# Nanobody mutants against a bacterial polymer-forming cytoskeletal protein

Target, a bacterial polymer-forming cytoskeletal protein: MANTTIGSSIVIEGEITSQEAVVVQGTVKGKIETSQSVFVENSATVEADVTGESVEVSGNVTGNVDAQTRVEIKAEGSMVGDVKSPRILIADGARYKGSIDMGQ

Starting nanobody (numbered sequentially along the chain): QVQLQESGGGLVQAGGSLRLSCKASGIFLSSSQVTWYRQAPGKERELVALIVGEVGSYTVDSVKGRFTISRDNVQNTVYLEMNNLKPEDTAVYYCNAYDYRLEQDYWGQGTQVTVSS

The two are predicted to dock like this:
């Protein structure tokens, strides 16, 4: 399984385009787009629009998230923005503010 | 054994209102994510609204301001209040309860909503 990992000390301002899973442990501002899954780990700060097959939020996201299959906001996760996906899971304990929409 | 039972569907004229209920036994809806989905003939099932414990309640943009999801913990029931119904709201409505601890979905049988023009 191939991943692109943005380590916890990395700060990116720009656009990330990938065909692999993207694992964020550091800071991304701008845009993340991949055909695979995006994992925003608990150390991560993402101020970006995120597009992926699935998106899992355990850290902090500010921006809109568009997922082809599902978005999951874990109990430790925090997100402000709109979520578009056919399946949306928001764990009890998660902090979410924004609008949801069906992904179709 | 876990059961979800939807009720409250029926035939209504455009502009009308219905309240759907999803009553659970065998699980507590207060500790689950409860999601209403709908499926029109020949279409994919689509998310309509969800409610999660202390996080809150959410509706998709196409029904925002018309549909409200709520929970009664005493009755172990989740409701979908549907106002100003339109023919495009015609579908079978399903409730889903997702248990985070077991990572398991439970589904009701569905209730038909038909909105005539």
């Amino acid at each position: 399984m191939a991943n692109t990992t943005i380590g916890s000390s990395i700060v990116i301002e720009g656009e990330i385009t990938s065909q692999e899973a993207v694992v964020v442990q550091g800071t991304v501002k701008g845009k993340i787009e991949t055909s695979q899954s995006v994992f925003v780990e608990n150390s991560a700060t993402v101020e970006a629009d995120v597009t992926g097959e699935s998106v899992e939020v355990s850290g902090n996201v500010t921006g809109n998230v568009d997922a082809q299959t599902r978005v999951e906001i874990k109990a430790e996760g925090s997100m402000v923005g709109d979520v578009k996906s056919p399946r949306i899971l928001i764990a009890d304990g998660a902090r979410y503010k924004g609008s949801i929409d069906m992904g179709q | 054994q876990v059961q979800l039972q939807e009720s409250g569907g029926g035939l209504v004229q455009a502009g009308g209102s219905l309240r759907l209920s999803c009553k659970a036994s065998g699980i507590f809806l207060s500790s689950s994510q409860v999601t209403w989905y709908r499926q029109a003939p020949g279409k994919e099932r689509e998310l309509v609204a969800l409610i999660v414990g202390e996080v809150g309640s959410y509706t998709v943009d196409s029904v925002k301001g018309r549909f409200t999801i709520s929970r009664d913990n005493v009755q172990n029931t989740v409701y979908l209040e549907m106002n100003n119904l339109k023919p495009e709201d015609t579908a079978v409505y399903y409730c889903n309860a997702y248990d985070y601890r077991l990572e398991q979905d439970y589904w009701g049988q569905g209730t038909q909503v038909t909105v005539s023009s």

All structures and binding changes here are computed from modelled interfaces rather than measured.

## CDR2 and CDR3

The L50I/G53Y/Y98K mutant is predicted to bind much more weakly than the starting design, which remains the running best. In that design, binder Leu50 rests against target Ile88 and Ile100, Gly53 grazes target Asp92, and Tyr98 lies against target Leu89. The mutant has no reliable placement on the target. Lysine may suit the nonpolar leucine poorly, but the three effects cannot be separated.

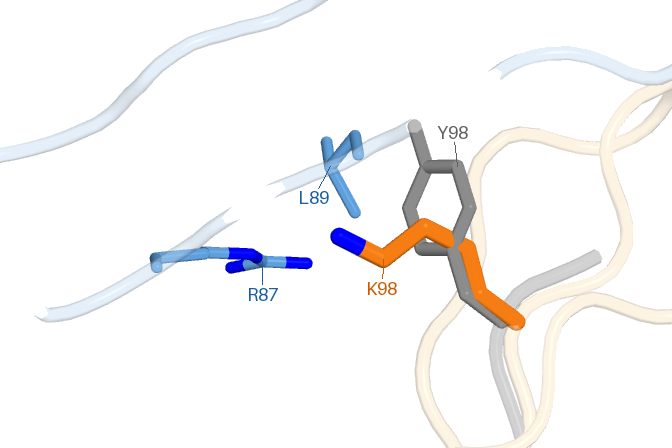
Y98K, overlaid on the earlier pose, near target Arg87 and Leu89, with the old side chain gray, the new one orange and target residues blue. The close-ups each come from a single predicted structure, whose polar contacts are dashed; some don't hold up in repeat predictions, and the text doesn't count them.

Predicted binding is also far weaker for L50D/G53Y/Y100M, which is discarded. Aspartate brings a charge to the position facing the target's isoleucines. Methionine removes the ring that binder Tyr100 lays on target Ile90 and Ala91, along with its hydrogen bond to the Ile90 backbone. Either could be costly, although G53Y is again present.

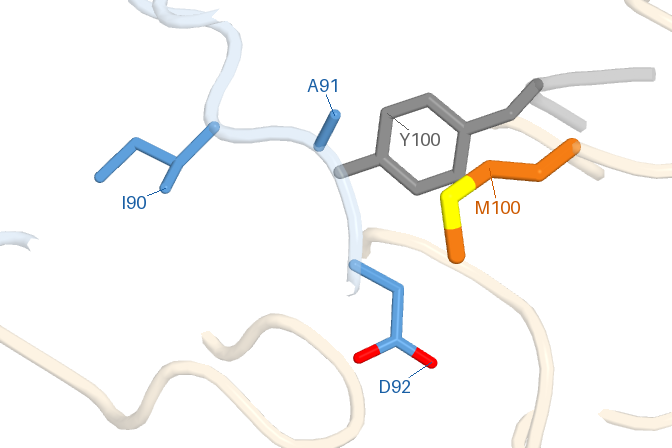
Y100M, overlaid on the earlier pose, beside target Ile90, Ala91 and Asp92.

Y98F alone is predicted to bind worse and is not kept. Phenylalanine retains the ring that meets target Leu89 and lacks only the hydroxyl, yet its placement is uncertain. The known contacts do not explain the loss.

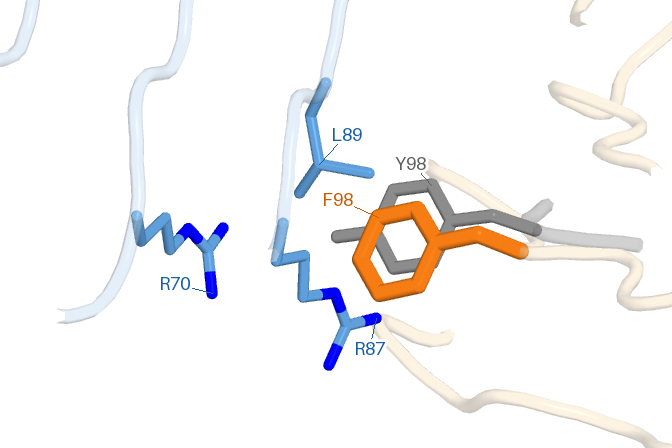
Y98F with target Arg70, Arg87 and Leu89.

## CDR1 and the target's Asp92 loop

F28I/Q33R/E54K is predicted to bind far more weakly and is set aside. Binder Phe28 has no persistent target contact, and Glu54 only brushes target Asp92. Binder Gln33, however, hydrogen-bonds to the backbone of target Ile88 and Ile90 while resting on Leu89. Arginine is longer and cannot accept hydrogen bonds as an amide does, making Q33R a plausible but unproven cause.

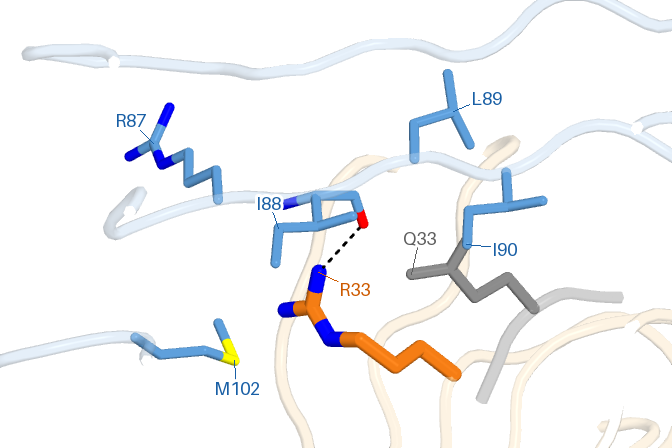
Q33R near target Arg87, Ile88, Leu89, Ile90 and Met102.

With G53Y alone, predicted binding is much weaker, and the running best stands. Binder Gly53 hardly reaches target Asp92, so there is little contact to lose. More likely, the ring does not fit or CDR2 needs glycine's backbone freedom. This mutation could account for both earlier mutants containing it, leaving their other mutations unjudged.

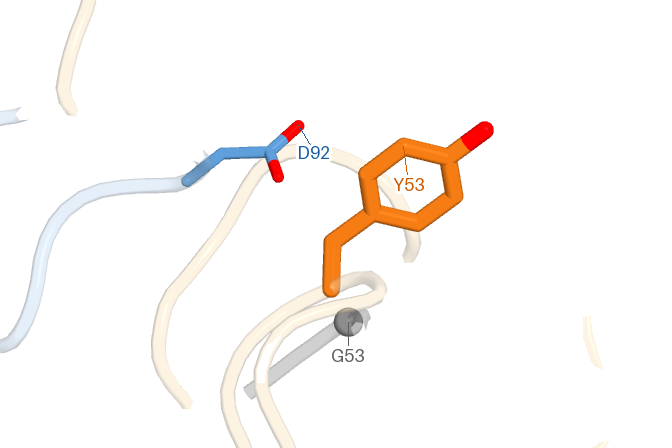
G53Y beside target Asp92.

V52W leaves predicted binding about the same and is not adopted. Binder Val52 touches target Ile90 and Asp92, whereas tryptophan keeps only Ile90. Elsewhere, binder Tyr58 gains contact with target Ser99 and a hydrogen bond to the Ile100 backbone, and binder Tyr98 reaches target Arg87. Binder Glu46, Leu50 and Tyr58 lose their contacts with target Met102, Ile88 and Ile90, respectively. The larger ring seems to rearrange the interface without net benefit.

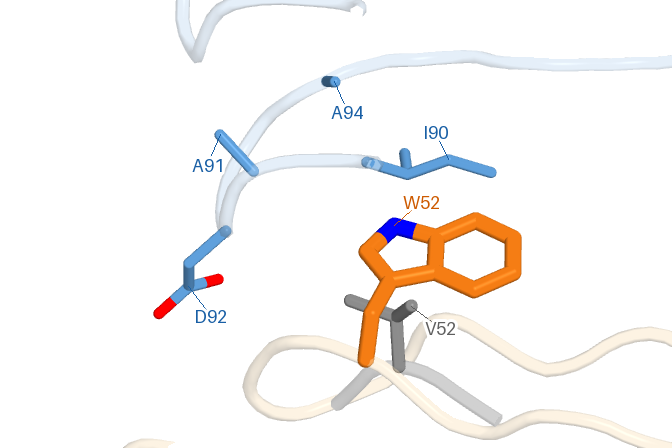
V52W with target Ile90, Ala91, Asp92 and Ala94.

## The target's Ile88–Ile90 strand and Tyr96 patch

L50R/V55L/Y58S is predicted to bind much worse and is dropped. Binder Tyr58 covers target Ile90, Tyr96 and Ile100 and hydrogen-bonds to the Tyr96 backbone. Serine is too small to cover this patch, and arginine puts a charge where binder Leu50 meets isoleucines. Leucine also adds bulk where binder Val55 skims target Ile90 through Ala94. Any of these may contribute.

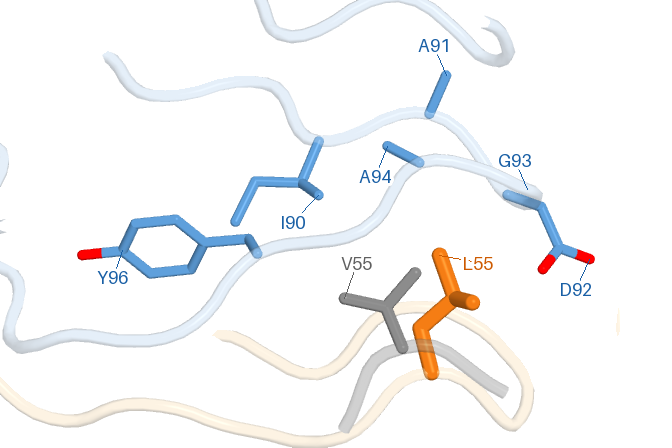
V55L, overlaid on the earlier pose, along target Ile90 through Ala94 and Tyr96.

For Q33V/Y58L/Y100K, predicted binding is far weaker, so nothing carries forward. All three original binder side chains hydrogen-bond to the target backbone. Valine and leucine cannot do so, and lysine substitutes a flexible, charged chain for the ring on target Ile90 and Ala91. No dependable pose emerges to show which loss matters most.

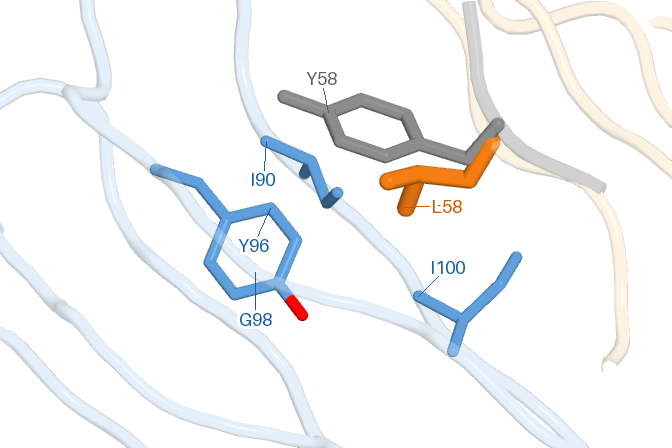
Y58L, overlaid on the earlier pose, with target Ile90, Tyr96, Gly98 and Ile100.

Y58F/Y98E/D105I is predicted to bind much more weakly and is rejected. Phenylalanine keeps a ring at binder position 58, but glutamate places a charge against target Leu89, and isoleucine cannot form binder Asp105's salt bridge with target Arg87. The charge changes are reasonable suspects, though neither is isolated.

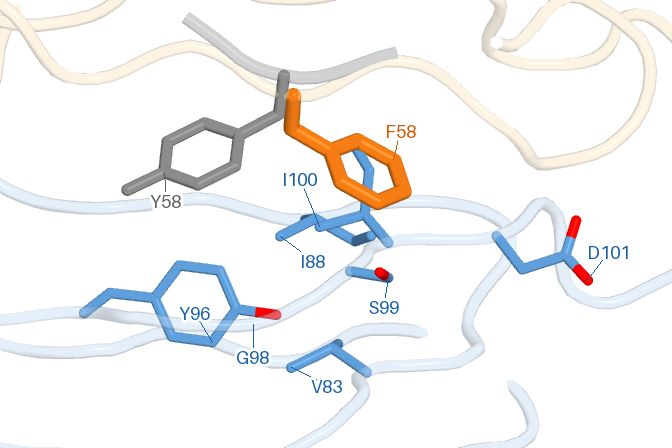
Y58F, overlaid on the earlier pose, near target Ile88, Tyr96, Ser99 and Ile100.

Q33S gives far weaker predicted binding, leaving the running best unchanged. Serine can hydrogen-bond, but is probably too short to reach the backbone of target Ile88 and Ile90 or to rest on Leu89 as glutamine does. Polarity alone appears insufficient here.

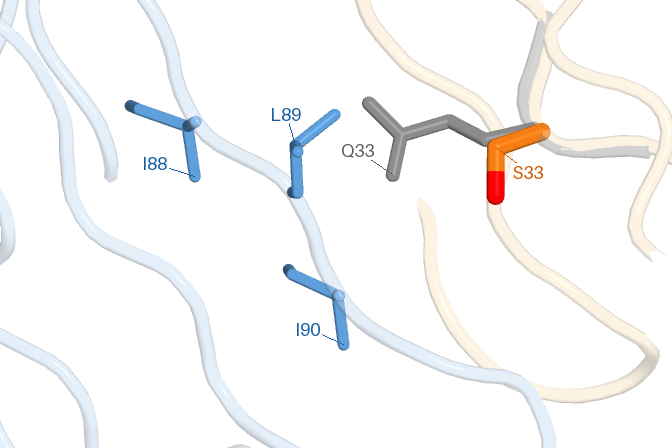
Q33S, overlaid on the earlier pose, facing target Ile88, Leu89 and Ile90.

Y58I/T59M/Y98F is predicted to bind worse and is not retained. Isoleucine replaces the flat ring over the target's Tyr96 patch with a branched chain, and methionine replaces binder Thr59, which only grazes target Ile100. The mutant's pose is uncertain, and because Y98F alone already weakens predicted binding, the other mutations cannot be assigned a cost.

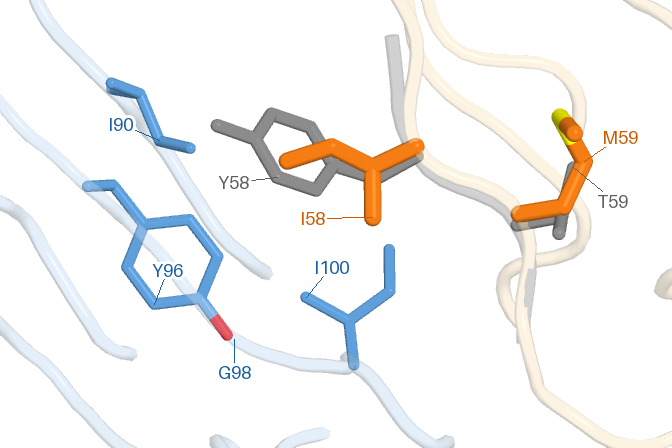
Y58I/T59M with target Ile90, Tyr96, Gly98 and Ile100.

Y58F alone is predicted to bind more tightly and becomes the running best. Phenylalanine still covers target Ile90, Tyr96 and Ile100, but loses the hydrogen bond to the Tyr96 backbone. Meanwhile, the backbone of binder Glu54 gains a hydrogen bond to target Asp92. The patch seems to value the ring above the hydroxyl, whose removal may let CDR2 settle differently. This also points to Y98E, D105I or both as the problem in Y58F/Y98E/D105I.

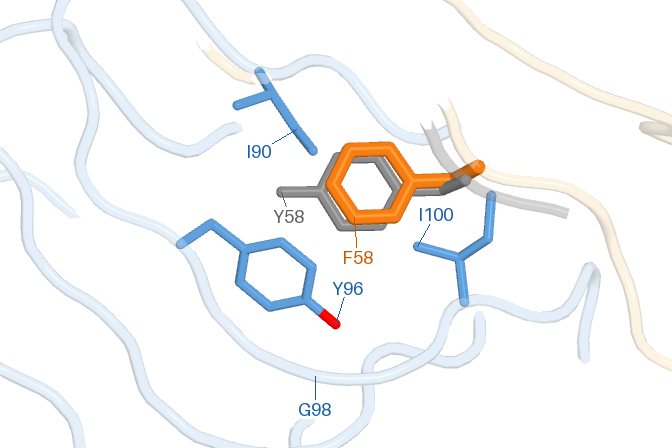
Y58F with target Ile90, Tyr96, Gly98 and Ile100.

## Target Arg87 and the adjoining strand

Against the new running best, D105N is predicted to bind much more weakly and is discarded. Asparagine nearly matches aspartate in size but is neutral, so it cannot keep the salt bridge to target Arg87. The negative charge is probably what matters, consistent with the earlier mutant containing D105I.

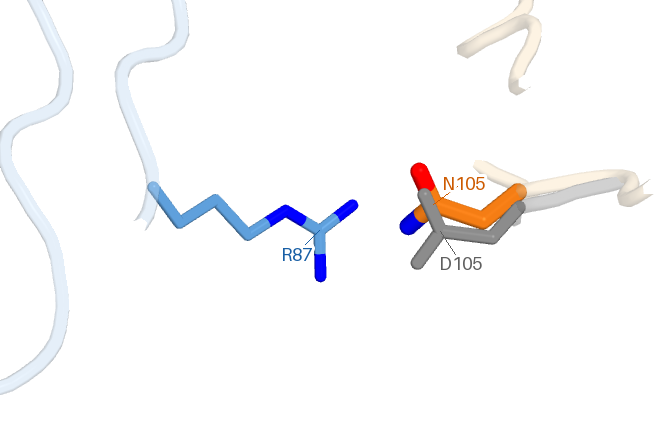
D105N, overlaid on the earlier pose, opposite target Arg87.

Predicted binding is far weaker for F58I/T59I/Y100V, which is also dropped. Smaller, branched side chains replace the binder's rings on the target's Tyr96 patch and on Ile90 and Ala91, while T59I alters a marginal contact with target Ile100. Reduced aromatic coverage is a likely explanation, but the individual effects are unresolved.

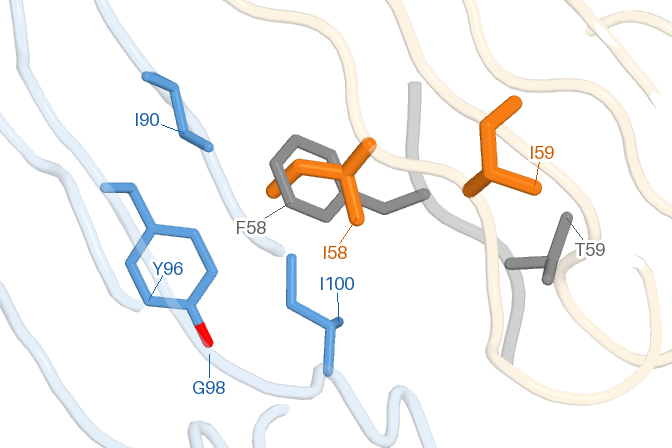
F58I/T59I with target Ile90, Tyr96, Gly98 and Ile100.

Q33V is predicted to bind much worse, and the Y58F design remains the running best. Valine might touch target Leu89, but its side chain cannot hydrogen-bond to the backbone of Ile88 and Ile90. Together with the serine and arginine mutants, this suggests that the position needs both glutamine's reach and its amide.

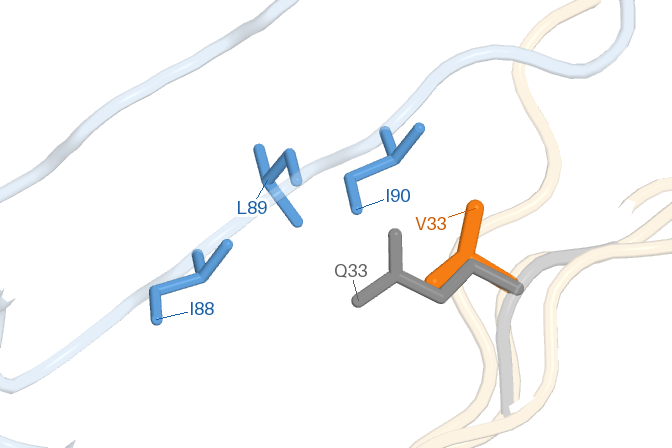
Q33V, overlaid on the earlier pose, facing target Ile88, Leu89 and Ile90.

V52T/Y98F/Y100F is predicted to bind better and becomes the running best. Binder Thr52 keeps valine's contact with target Ile90, loses that with Asp92, and adds a hydrogen bond to the Ile90 backbone. Binder Phe100 gives up tyrosine's bond to that backbone, but still covers Ile90 and Ala91 and now reaches Leu89, where binder Phe98 also rests. Threonine may take over the polar role while the rings form a more nonpolar surface. No single mutation can be credited, and Y98F was unfavorable alone in the starting design, so its effect may depend on its neighbors.

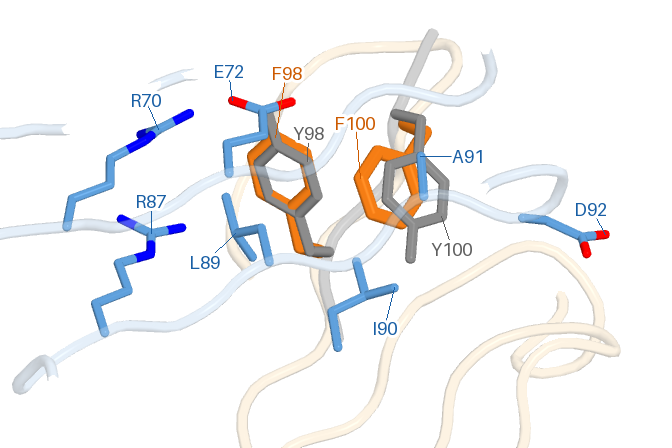
Y100F and Y98F near target Arg87, Leu89, Ile90, Ala91 and Asp92.

T52V/T59P/D105N gives much weaker predicted binding and is not carried forward. Valine removes the hydroxyl that bonds to the target Ile90 backbone, proline constrains CDR2, and asparagine removes the charge facing target Arg87. Since D105N alone causes a large predicted loss, the result does not establish the value of binder Thr52.

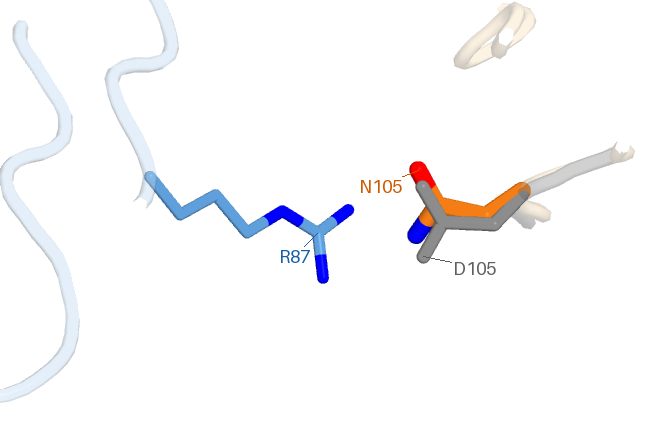
D105N, overlaid on the earlier pose, beside target Arg87.

F100L is predicted to bind far more weakly, so the running best is retained. Binder Phe100 spans target Leu89, Ile90 and Ala91. Leucine is also hydrophobic, but probably lacks the breadth and flatness to cover them. The mutants carrying methionine, lysine or valine here fit that reading, although each includes other mutations.

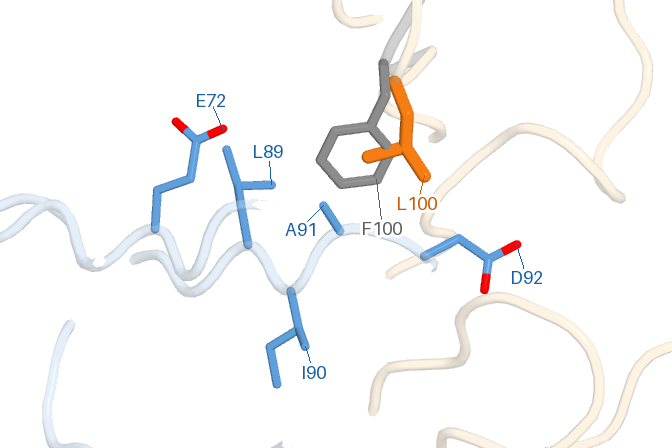
F100L, overlaid on the earlier pose, near target Leu89, Ile90, Ala91 and Asp92.

## The complete interface

The best design overall carries V52T/Y58F/Y98F/Y100F. It is predicted to bind much more tightly than the starting nanobody, with moderate confidence in the modelled interface.

Final sequence: QVQLQESGGGLVQAGGSLRLSCKASGIFLSSSQVTWYRQAPGKERELVALITGEVGSFTVDSVKGRFTISRDNVQNTVYLEMNNLKPEDTAVYYCNAFDFRLEQDYWGQGTQVTVSS

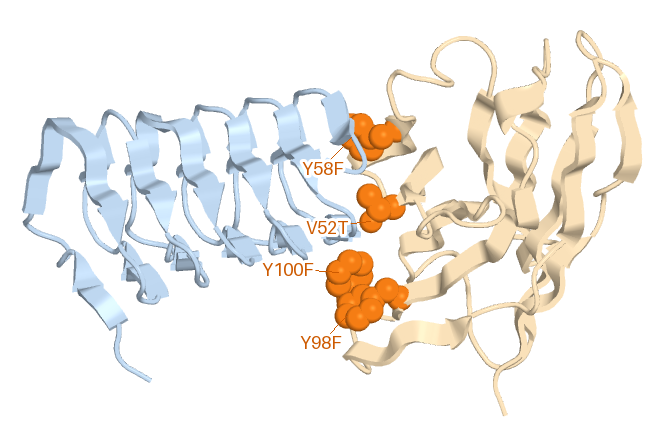
The final complex, with the target pale blue, the binder pale orange and side chains that differ from the start as orange spheres.

## What the target wants from a binder

The predictions favor a binder that engages both the backbone and side chains of the target strand from Arg87 to Ile90. Binder position 33 favors glutamine for backbone hydrogen bonds, and position 105 favors aspartate opposite Arg87. Threonine at 52 adds another backbone bond, though its benefit is seen only in combination.

The target's nonpolar surfaces favor aromatic rings: phenylalanine at binder position 58 over Ile90, Tyr96 and Ile100, and rings at 98 and 100 around Leu89, with the latter extending to Ala91. Removing a tyrosine hydroxyl helps at 58 but is not a general rule, as Y98F shows. Binder Leu47 and Leu50 add hydrophobic contact with target Ile88.

The predictions argue against shortening Gln33, neutralizing Asp105, replacing Gly53 with a bulky ring, or exchanging the binder's ring at 100 for an aliphatic chain. Non-aromatic residues at 58 and charges at 50 or 98 also look unfavorable, but only on the evidence of combined mutations. Binder Asp61 remains close to the like-charged target Asp101, a possible repulsion that no mutant tests.